# Shaping a minibinder against a Streptomyces WhiB regulator

A lone histidine sits among the arginines, lysines and leucines of this site on a WhiB family transcriptional regulator from an unclassified Streptomyces.

Target sequence: MNRPPAVYQDADKIPFPVFSSPTACRRSPHLFSHDRLTTPTAQADTEQAKRLCAGCPIAASCLKWALAHPSETRVGVWAGTTTRQRAHLRRRLAGRLGTRWVSVIAHRDQRRQPHATRVARSTQAKSAA

Starting minibinder, 84 residues in four helices: QRRRREERRRRRRAELKKKLEDIAKNSKNSEEFLDKVQEIVLLYLDDPDLTKSFISGEYDFVKEQGISDDEIIEKILGWFDILD

A model of the two together, with the target as the first chain:
């Protein structure tokens, strides 16, 4: 049985977010997948992707998944964030919560359901962002 | 120690929610509300560009769909829940 690196233990307990209707990233995936921002088209697409993520009802869950899964989110826009921004946020989380921060956030959300239905409403489809 | 950290975090969350609700009560409209909460959002995201994108996106949704200040507050608390 392969073990994940200790930093990312329990990442598999943070599920890929789903929502009851297609998110903008599922409808327009080319906006979100640029590897480099060297052309005006790539820059414009990335800016549009960021704005669409700001309105996404599952943006927080998307960010949580993306932060916990660096190998699957090496490039592109996820929850309105670039690769550089996610690296910064991971460093900040590690500083605040310790090197095992993925396990911390995976465990805490299961214990903090003020209404049982809020997380469960996001179970319909995968989101690219 | 983890229990004390989680208790302080719950207190910070309640304080944040109360602060956002007070700003909403004291704002004439959602534009004024969004202007006032930008500093708070920046504190949690720690990135000016990400903050700007979030705030401008919420402004667009207020205009297009008429979302309430309560919905915006829930999104900000969502950022807190991940990043704090």
């Amino acid at each position: 049985m392969n073990r994940p690196p200790a930093v990312y233990q329990d990442a598999d307990k943070i599920p890929f977010p789903v929502f009851s209707s297609p998110t903008a990233c599922r409808r327009s995936p080319h906006l979100f997948s640029h590897d480099r921002l060297t052309t005006p088209t790539a820059q414009a697409d990335t800016e549009q992707a960021k704005r669409l993520c700001a309105g996404c009802p599952i943006a927080a869950s998307c960010l949580k998944w993306a932060l916990a899964h660096p190998s699957e989110t090496r490039v592109g826009v996820w929850a309105g964030t670039t690769t550089r921004q996610r690296a910064h946020l991971r460093r900040r989380l590690a500083g605040r919560l310790g090197t095992r921060w993925v396990s911390v956030i995976a465990h805490r959300d299961q214990r903090r359901q003020p209404h049982a239905t809020r997380v469960a409403r996001s179970t319909q489809a995968k989101s690219a962002a | 120690q983890r229990r004390r950290r989680e208790e302080r975090r719950r207190r910070r969350r309640a304080e944040l929610k109360k602060k956002l609700e007070d700003i909403a009560k004291n704002s004439k409209n959602s534009e004024e509300f969004l202007d006032k909460v930008q500093e708070i959002v920046l504190l949690y995201l720690d990135d000016p560009d990400l903050t700007k994108s979030f705030i401008s996106g919420e402004y667009d949704f207020v205009k297009e769909q008429g979302i309430s200040d309560d919905e915006i507050i829930e999104k900000i608390l969502g950022w807190f829940d991940i990043l704090d």

All structures and binding changes here are computed predictions, with nothing measured at the bench. Each step alters the parent sequence, meaning the best design so far. Residues belong to the binder unless marked as the target's.

## 1. E58P+I82R+L83D

With E58P+I82R+L83D, predicted binding worsens sharply, and no reliable complex emerges. In the parent sequence, I82 rests against target A60 and K64, and L83 against target L89 and L93. Charges probably suit these largely greasy contacts poorly, though proline could also distort helix 3. The substitutions are dropped.

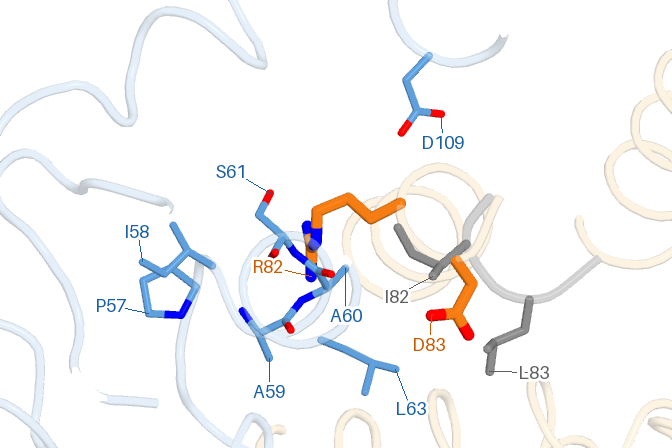
I82R+L83D overlaid on the parent pose near target A60 and L63, with old side chains gray, new ones orange and target residues blue. These views use one predicted model apiece and draw its polar contacts as dashes; the text counts only contacts that most of the models share.

## 2. F54V+K75L

The F54V+K75L variant is expected to bind far less tightly and is discarded. F54 and K75 both skim target A54, and K75 also grazes target G55. Such light contacts do little to explain why the variant cannot be placed with confidence.

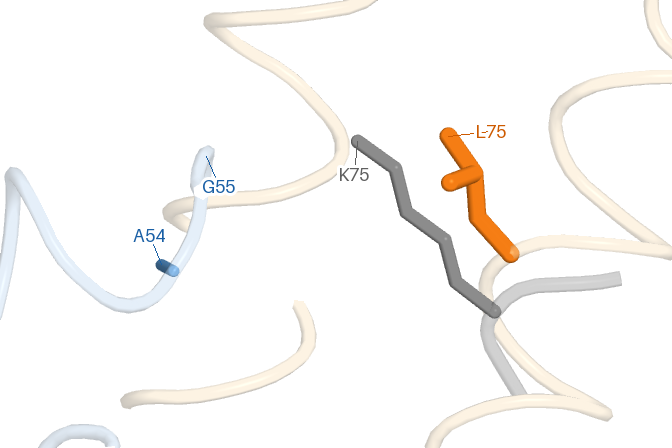
K75L overlaid on the parent pose beside target A54 and G55.

## 3. F54L+L83V

F54L+L83V gives a much weaker predicted binder, with no dependable pose, and is dropped. Valine is shorter than leucine and may fall short of target L89 and L93, but the aromatic ring near target A54 disappears too, so the cause stays open.

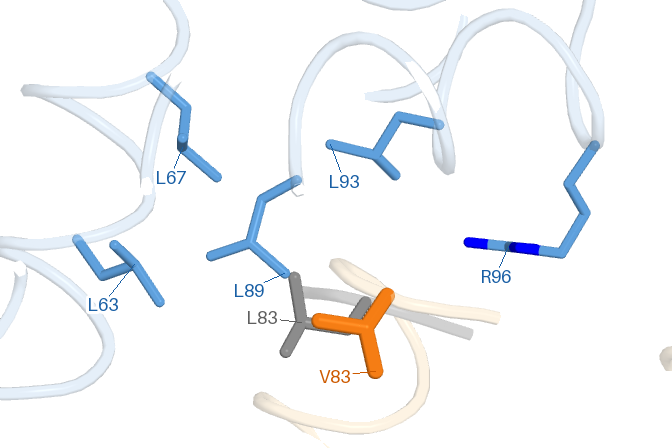
L83V with target L63, L89 and L93.

## 4. Q65L

Under Q65L, the modelled interaction is strongly disfavored, and the parent sequence stands. Q65, in helix 3, has no persistent target contact, yet the variant has no trustworthy bound arrangement. The contacts do not explain this.

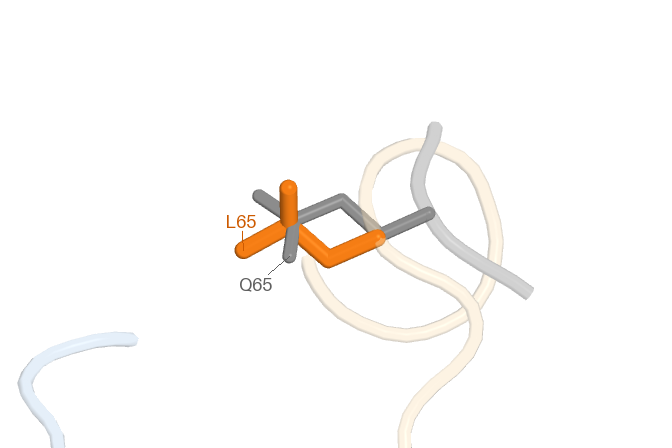
Q65L, with no target residue near enough to draw.

## 5. D46E

The D46E form is predicted to grip less tightly and is set aside. In the loop after helix 2, D46 hydrogen-bonds to target H88 and leans on target R92. Glutamate trades that hydrogen bond for a salt bridge to the arginine. The longer side chain may fit this loop poorly despite the attractive charge.

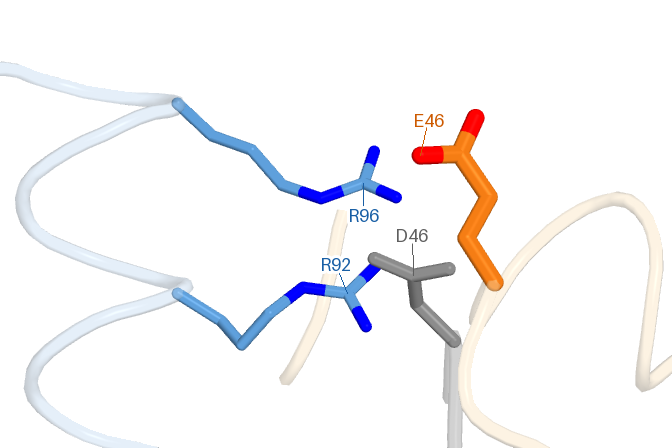
D46E near target R92 and R96, with the old binder overlaid on the new pose.

## 6. E58M

With E58M, predicted binding improves greatly, making this the parent sequence. Glutamate in helix 3 only brushes target A54, whereas methionine settles against it, and K75 gains a hydrogen bond to the backbone of target C56. A flexible, nonpolar chain plausibly covers alanine's methyl group without the cost of stripping water from a charge.

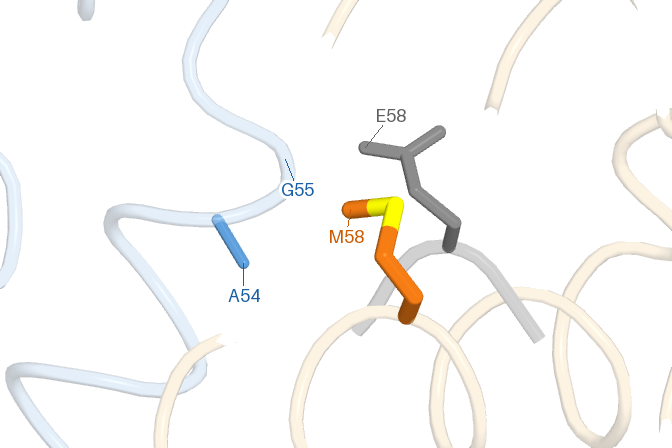
E58M beside target A54 and G55.

## 7. G57S+F61A

The G57S+F61A variant is expected to bind less tightly and is not kept. F61 lies against target A54 and G55, which alanine no longer reaches, while position 57 stays peripheral. Losing the ring is the likelier cause, and new contacts from D47 to target H88 and D60 to target R51 do not compensate.

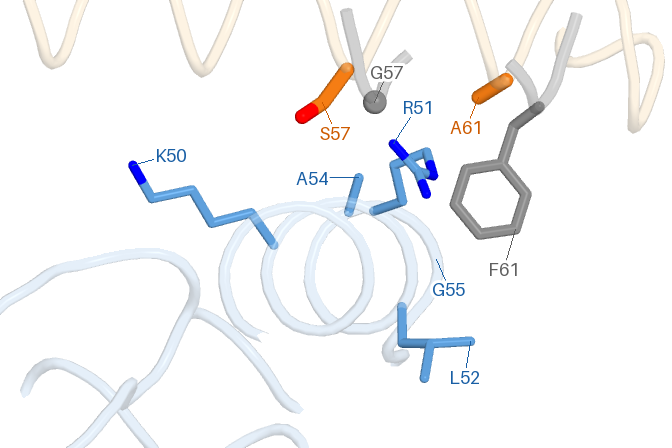
G57S+F61A with target R51, A54 and G55.

## 8. S53Q+M58Y

S53Q+M58Y makes a weaker predicted binder, so the parent sequence stays. Q53 keeps serine's contact with target K50 and adds hydrogen bonds to the backbone of target K50 and G80, but Y58 merely grazes target A54. A rigid ring may fit there less well than methionine.

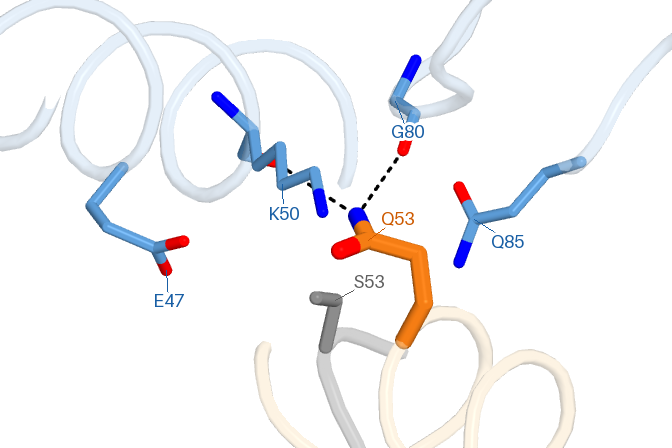
S53Q with target K50 and G80.

## 9. D46L+D47L

Under D46L+D47L, the computed interaction is heavily disfavored, and the pair is dropped. Position 46 lets go of target H88 and R92, while L47 finds target L89 and R92. W79 also leaves target L63, suggesting that a greasy loop disturbs the seating of helix 4.

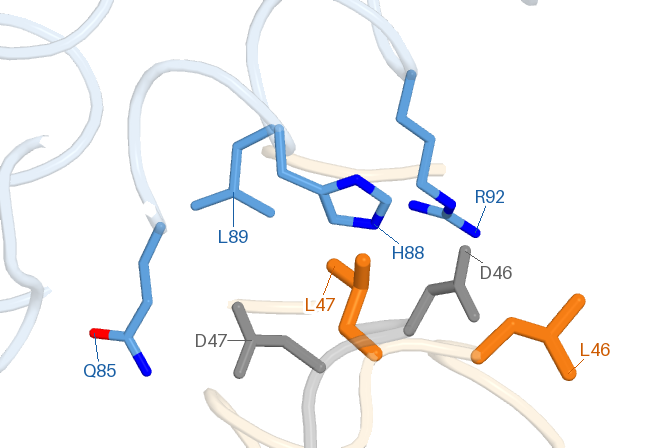
D46L+D47L among target H88, L89 and R92.

## 10. L43D+D49E+D84N

The L43D+D49E+D84N form grips far less tightly in the prediction and is discarded. Position 43 loses its backbone hydrogen bond to target R92, and the salt bridge from D84 to target R96 becomes a hydrogen bond from a neutral amide. Either loss could matter. E49 only skims target R84 and Q85.

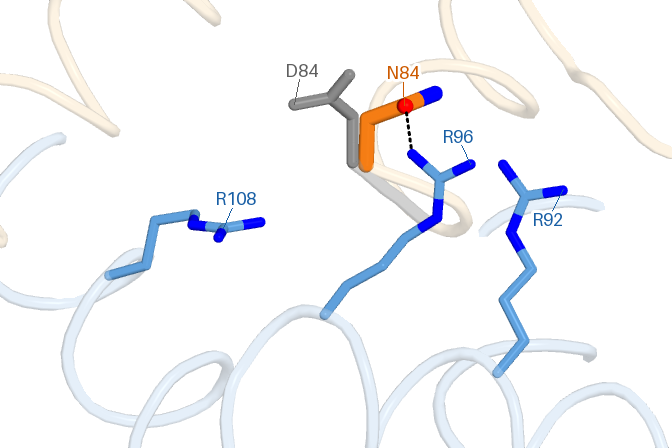
D84N with target R92, R96 and R108.

## 11. R9W+L50F

With R9W+L50F, predicted binding falls steeply, and neither is kept. W9 removes a close approach of like charges at target R108 and rests on target R112. However, L50 nestles among target T81, Q85 and L89, while F50 keeps only the threonine, so the ring may be too bulky here.

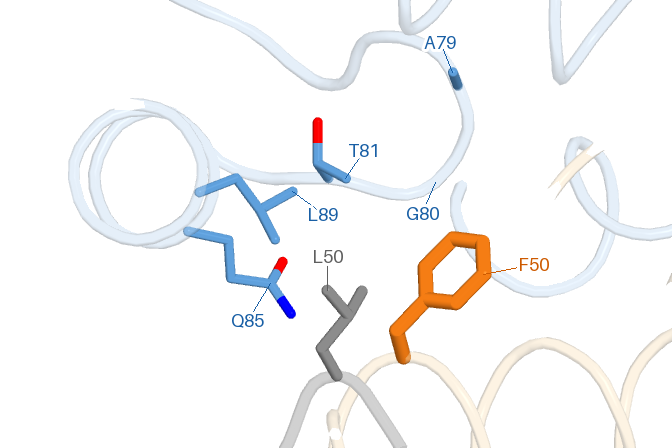
L50F with target T81, Q85 and L89.

## 12. Q1S+D46A

The Q1S+D46A variant is expected to bind more tightly and becomes the parent sequence. Position 1 makes no lasting contact either way. A46 gives up target H88 and only brushes target R92, so the contacts do not explain the gain. Alongside steps 5 and 9, it suggests that position 46 prefers something small.

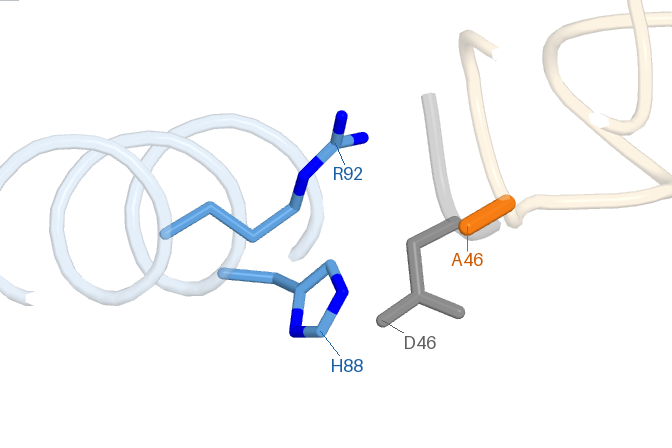
D46A beside target H88 and R92.

## 13. K75Q+W79I

K75Q+W79I yields a far weaker predicted binder that cannot be placed reliably, and it is dropped. K75 lies on target G55 and bonds to the backbone of target C56, while W79 covers target L63. Shorter side chains may lose both of these helix 4 footholds.

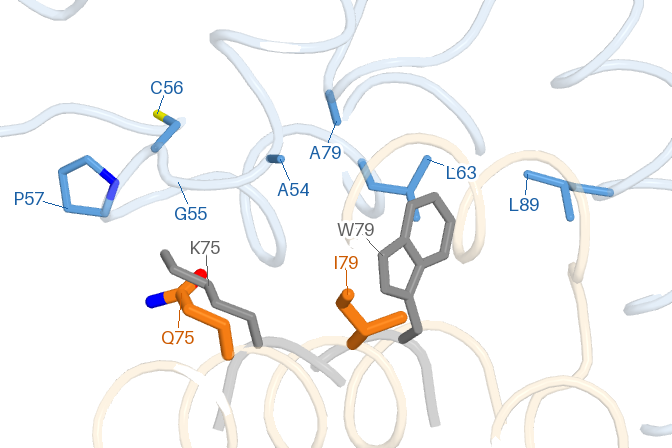
K75Q+W79I overlaid on the parent pose near target G55, C56 and L63.

## 14. E6A+R10Q+K75S

Under E6A+R10Q+K75S, the modelled interaction is disfavored, and the parent sequence stands. Q10 removes a positive charge near target R111, but A6 forfeits the salt bridge to target R108. The binder shifts, with S75 bonding to the backbone of target P57 in place of target C56. The lost bridge and the shift may both contribute.

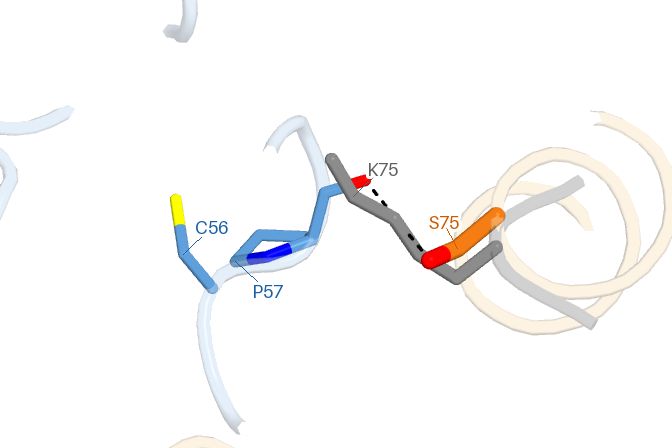
K75S near target C56 and P57, with the old binder overlaid on the new pose.

## 15. R9M+G78L+L83V

The R9M+G78L+L83V form has a far looser predicted grip, lacks a credible pose and is discarded. M9 removes a like charge beside target R108, but L78 may crowd target A60, and V83 may lose target L89. As in step 3, the valine's own effect is not isolated.

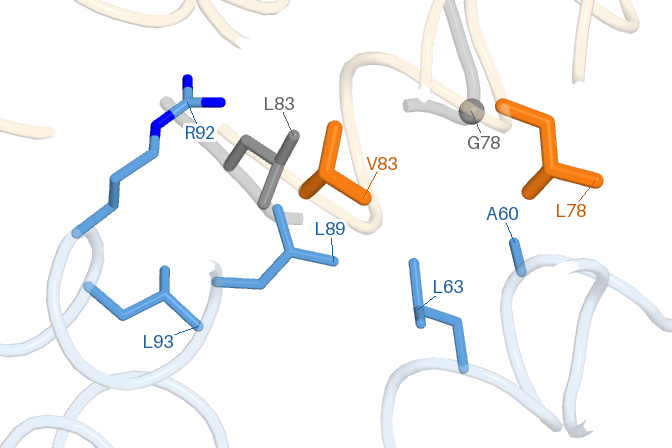
G78L+L83V overlaid on the parent pose near target A60 and L89.

## 16. S53R+G57E+M58W

With S53R+G57E+M58W, computed binding deteriorates badly, leaving no reliable complex, and none is kept. S53 hydrogen-bonds to target E47 and touches target K50, which could repel arginine. Glutamate and tryptophan also add bulk around target A54, where there may be little room.

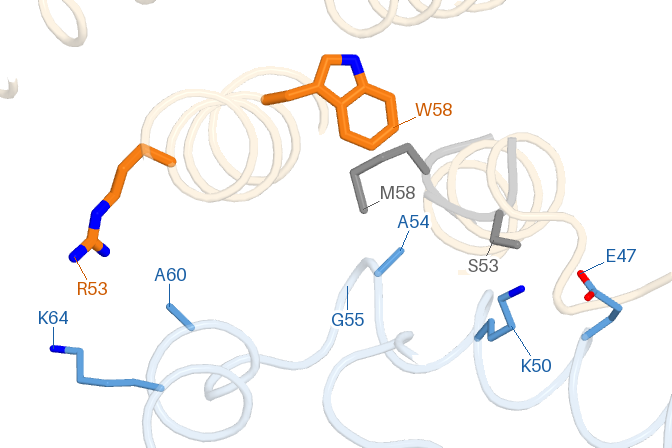
S53R+M58W overlaid on the parent pose near target E47, K50 and A54.

## 17. L50H+G57I+M58K

The L50H+G57I+M58K variant is expected to bind much less tightly and is dropped, its placement uncertain. Histidine replaces the leucine against target T81 and Q85, isoleucine adds bulk near target R51, and lysine puts a charge back beside target A54. That charge plausibly undoes the benefit of step 6.

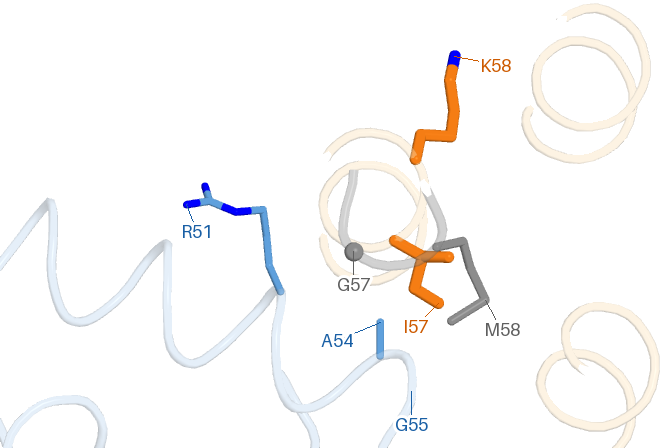
G57I+M58K overlaid on the parent pose near target R51, A54 and G55.

## 18. D49E+D69K+W79Y

D49E+D69K+W79Y makes a stronger predicted binder and is carried forward. Where D49 grazes target Q85, the longer E49 rests on it and forms salt bridges with target K50 and R84. Y79 keeps a ring against target L63 and adds a hydrogen bond to the backbone of target A79. Elsewhere, L83 gains target L63, and A46 and L83 gain backbone hydrogen bonds to target R92 as Y44 loses its own.

Position 69 has no lasting contact, so E49 and Y79 are the likelier contributors, though neither is isolated. The same D49E forms no salt bridges in step 10, so its reach appears to depend on context.

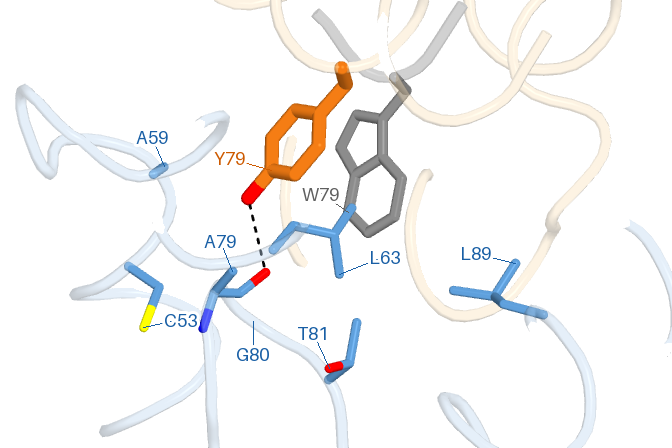
W79Y with target L63 and A79.

## What this target wants from a binder

The best design carries Q1S+D46A+D49E+E58M+D69K+W79Y and is predicted to bind far better than the start, with a confidently modelled interface.

Final sequence: SRRRREERRRRRRAELKKKLEDIAKNSKNSEEFLDKVQEIVLLYLADPELTKSFISGMYDFVKEQGISKDEIIEKILGYFDILD

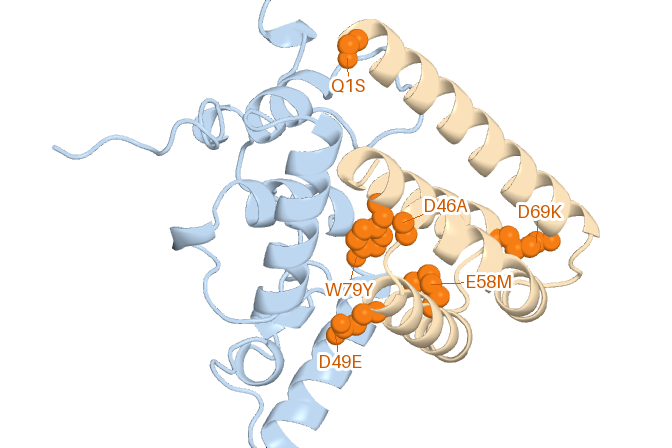
The final complex, with the target pale blue, the binder pale orange and side chains that differ from the start as orange spheres.

The predictions favor nonpolar cover from helix 3 over target L52, A54 and G55, supplied by F54, M58 and F61. Methionine at 58 is the only gain traced to a single substitution. On helix 4, they favor lysine at 75 and tyrosine at 79 for reaching the target backbone, with hydrophobic I82 and L83 against target A60, L63 and L89.

Around that core, the favored design sets acids against the target's positive charges: E6 with target R108, E49 with target K50 and R84, and D60 with target R51. It keeps small residues at 46 and 57, leucine at 50 and aspartate at 84.

The predictions disfavor glutamate at 46 and, for unexplained reasons, leucine at 65. On the less certain evidence of combined substitutions, they also argue against charges or large rings at 58, charges at 82 and 83, and shorter side chains at 54, 61, 75 and 83.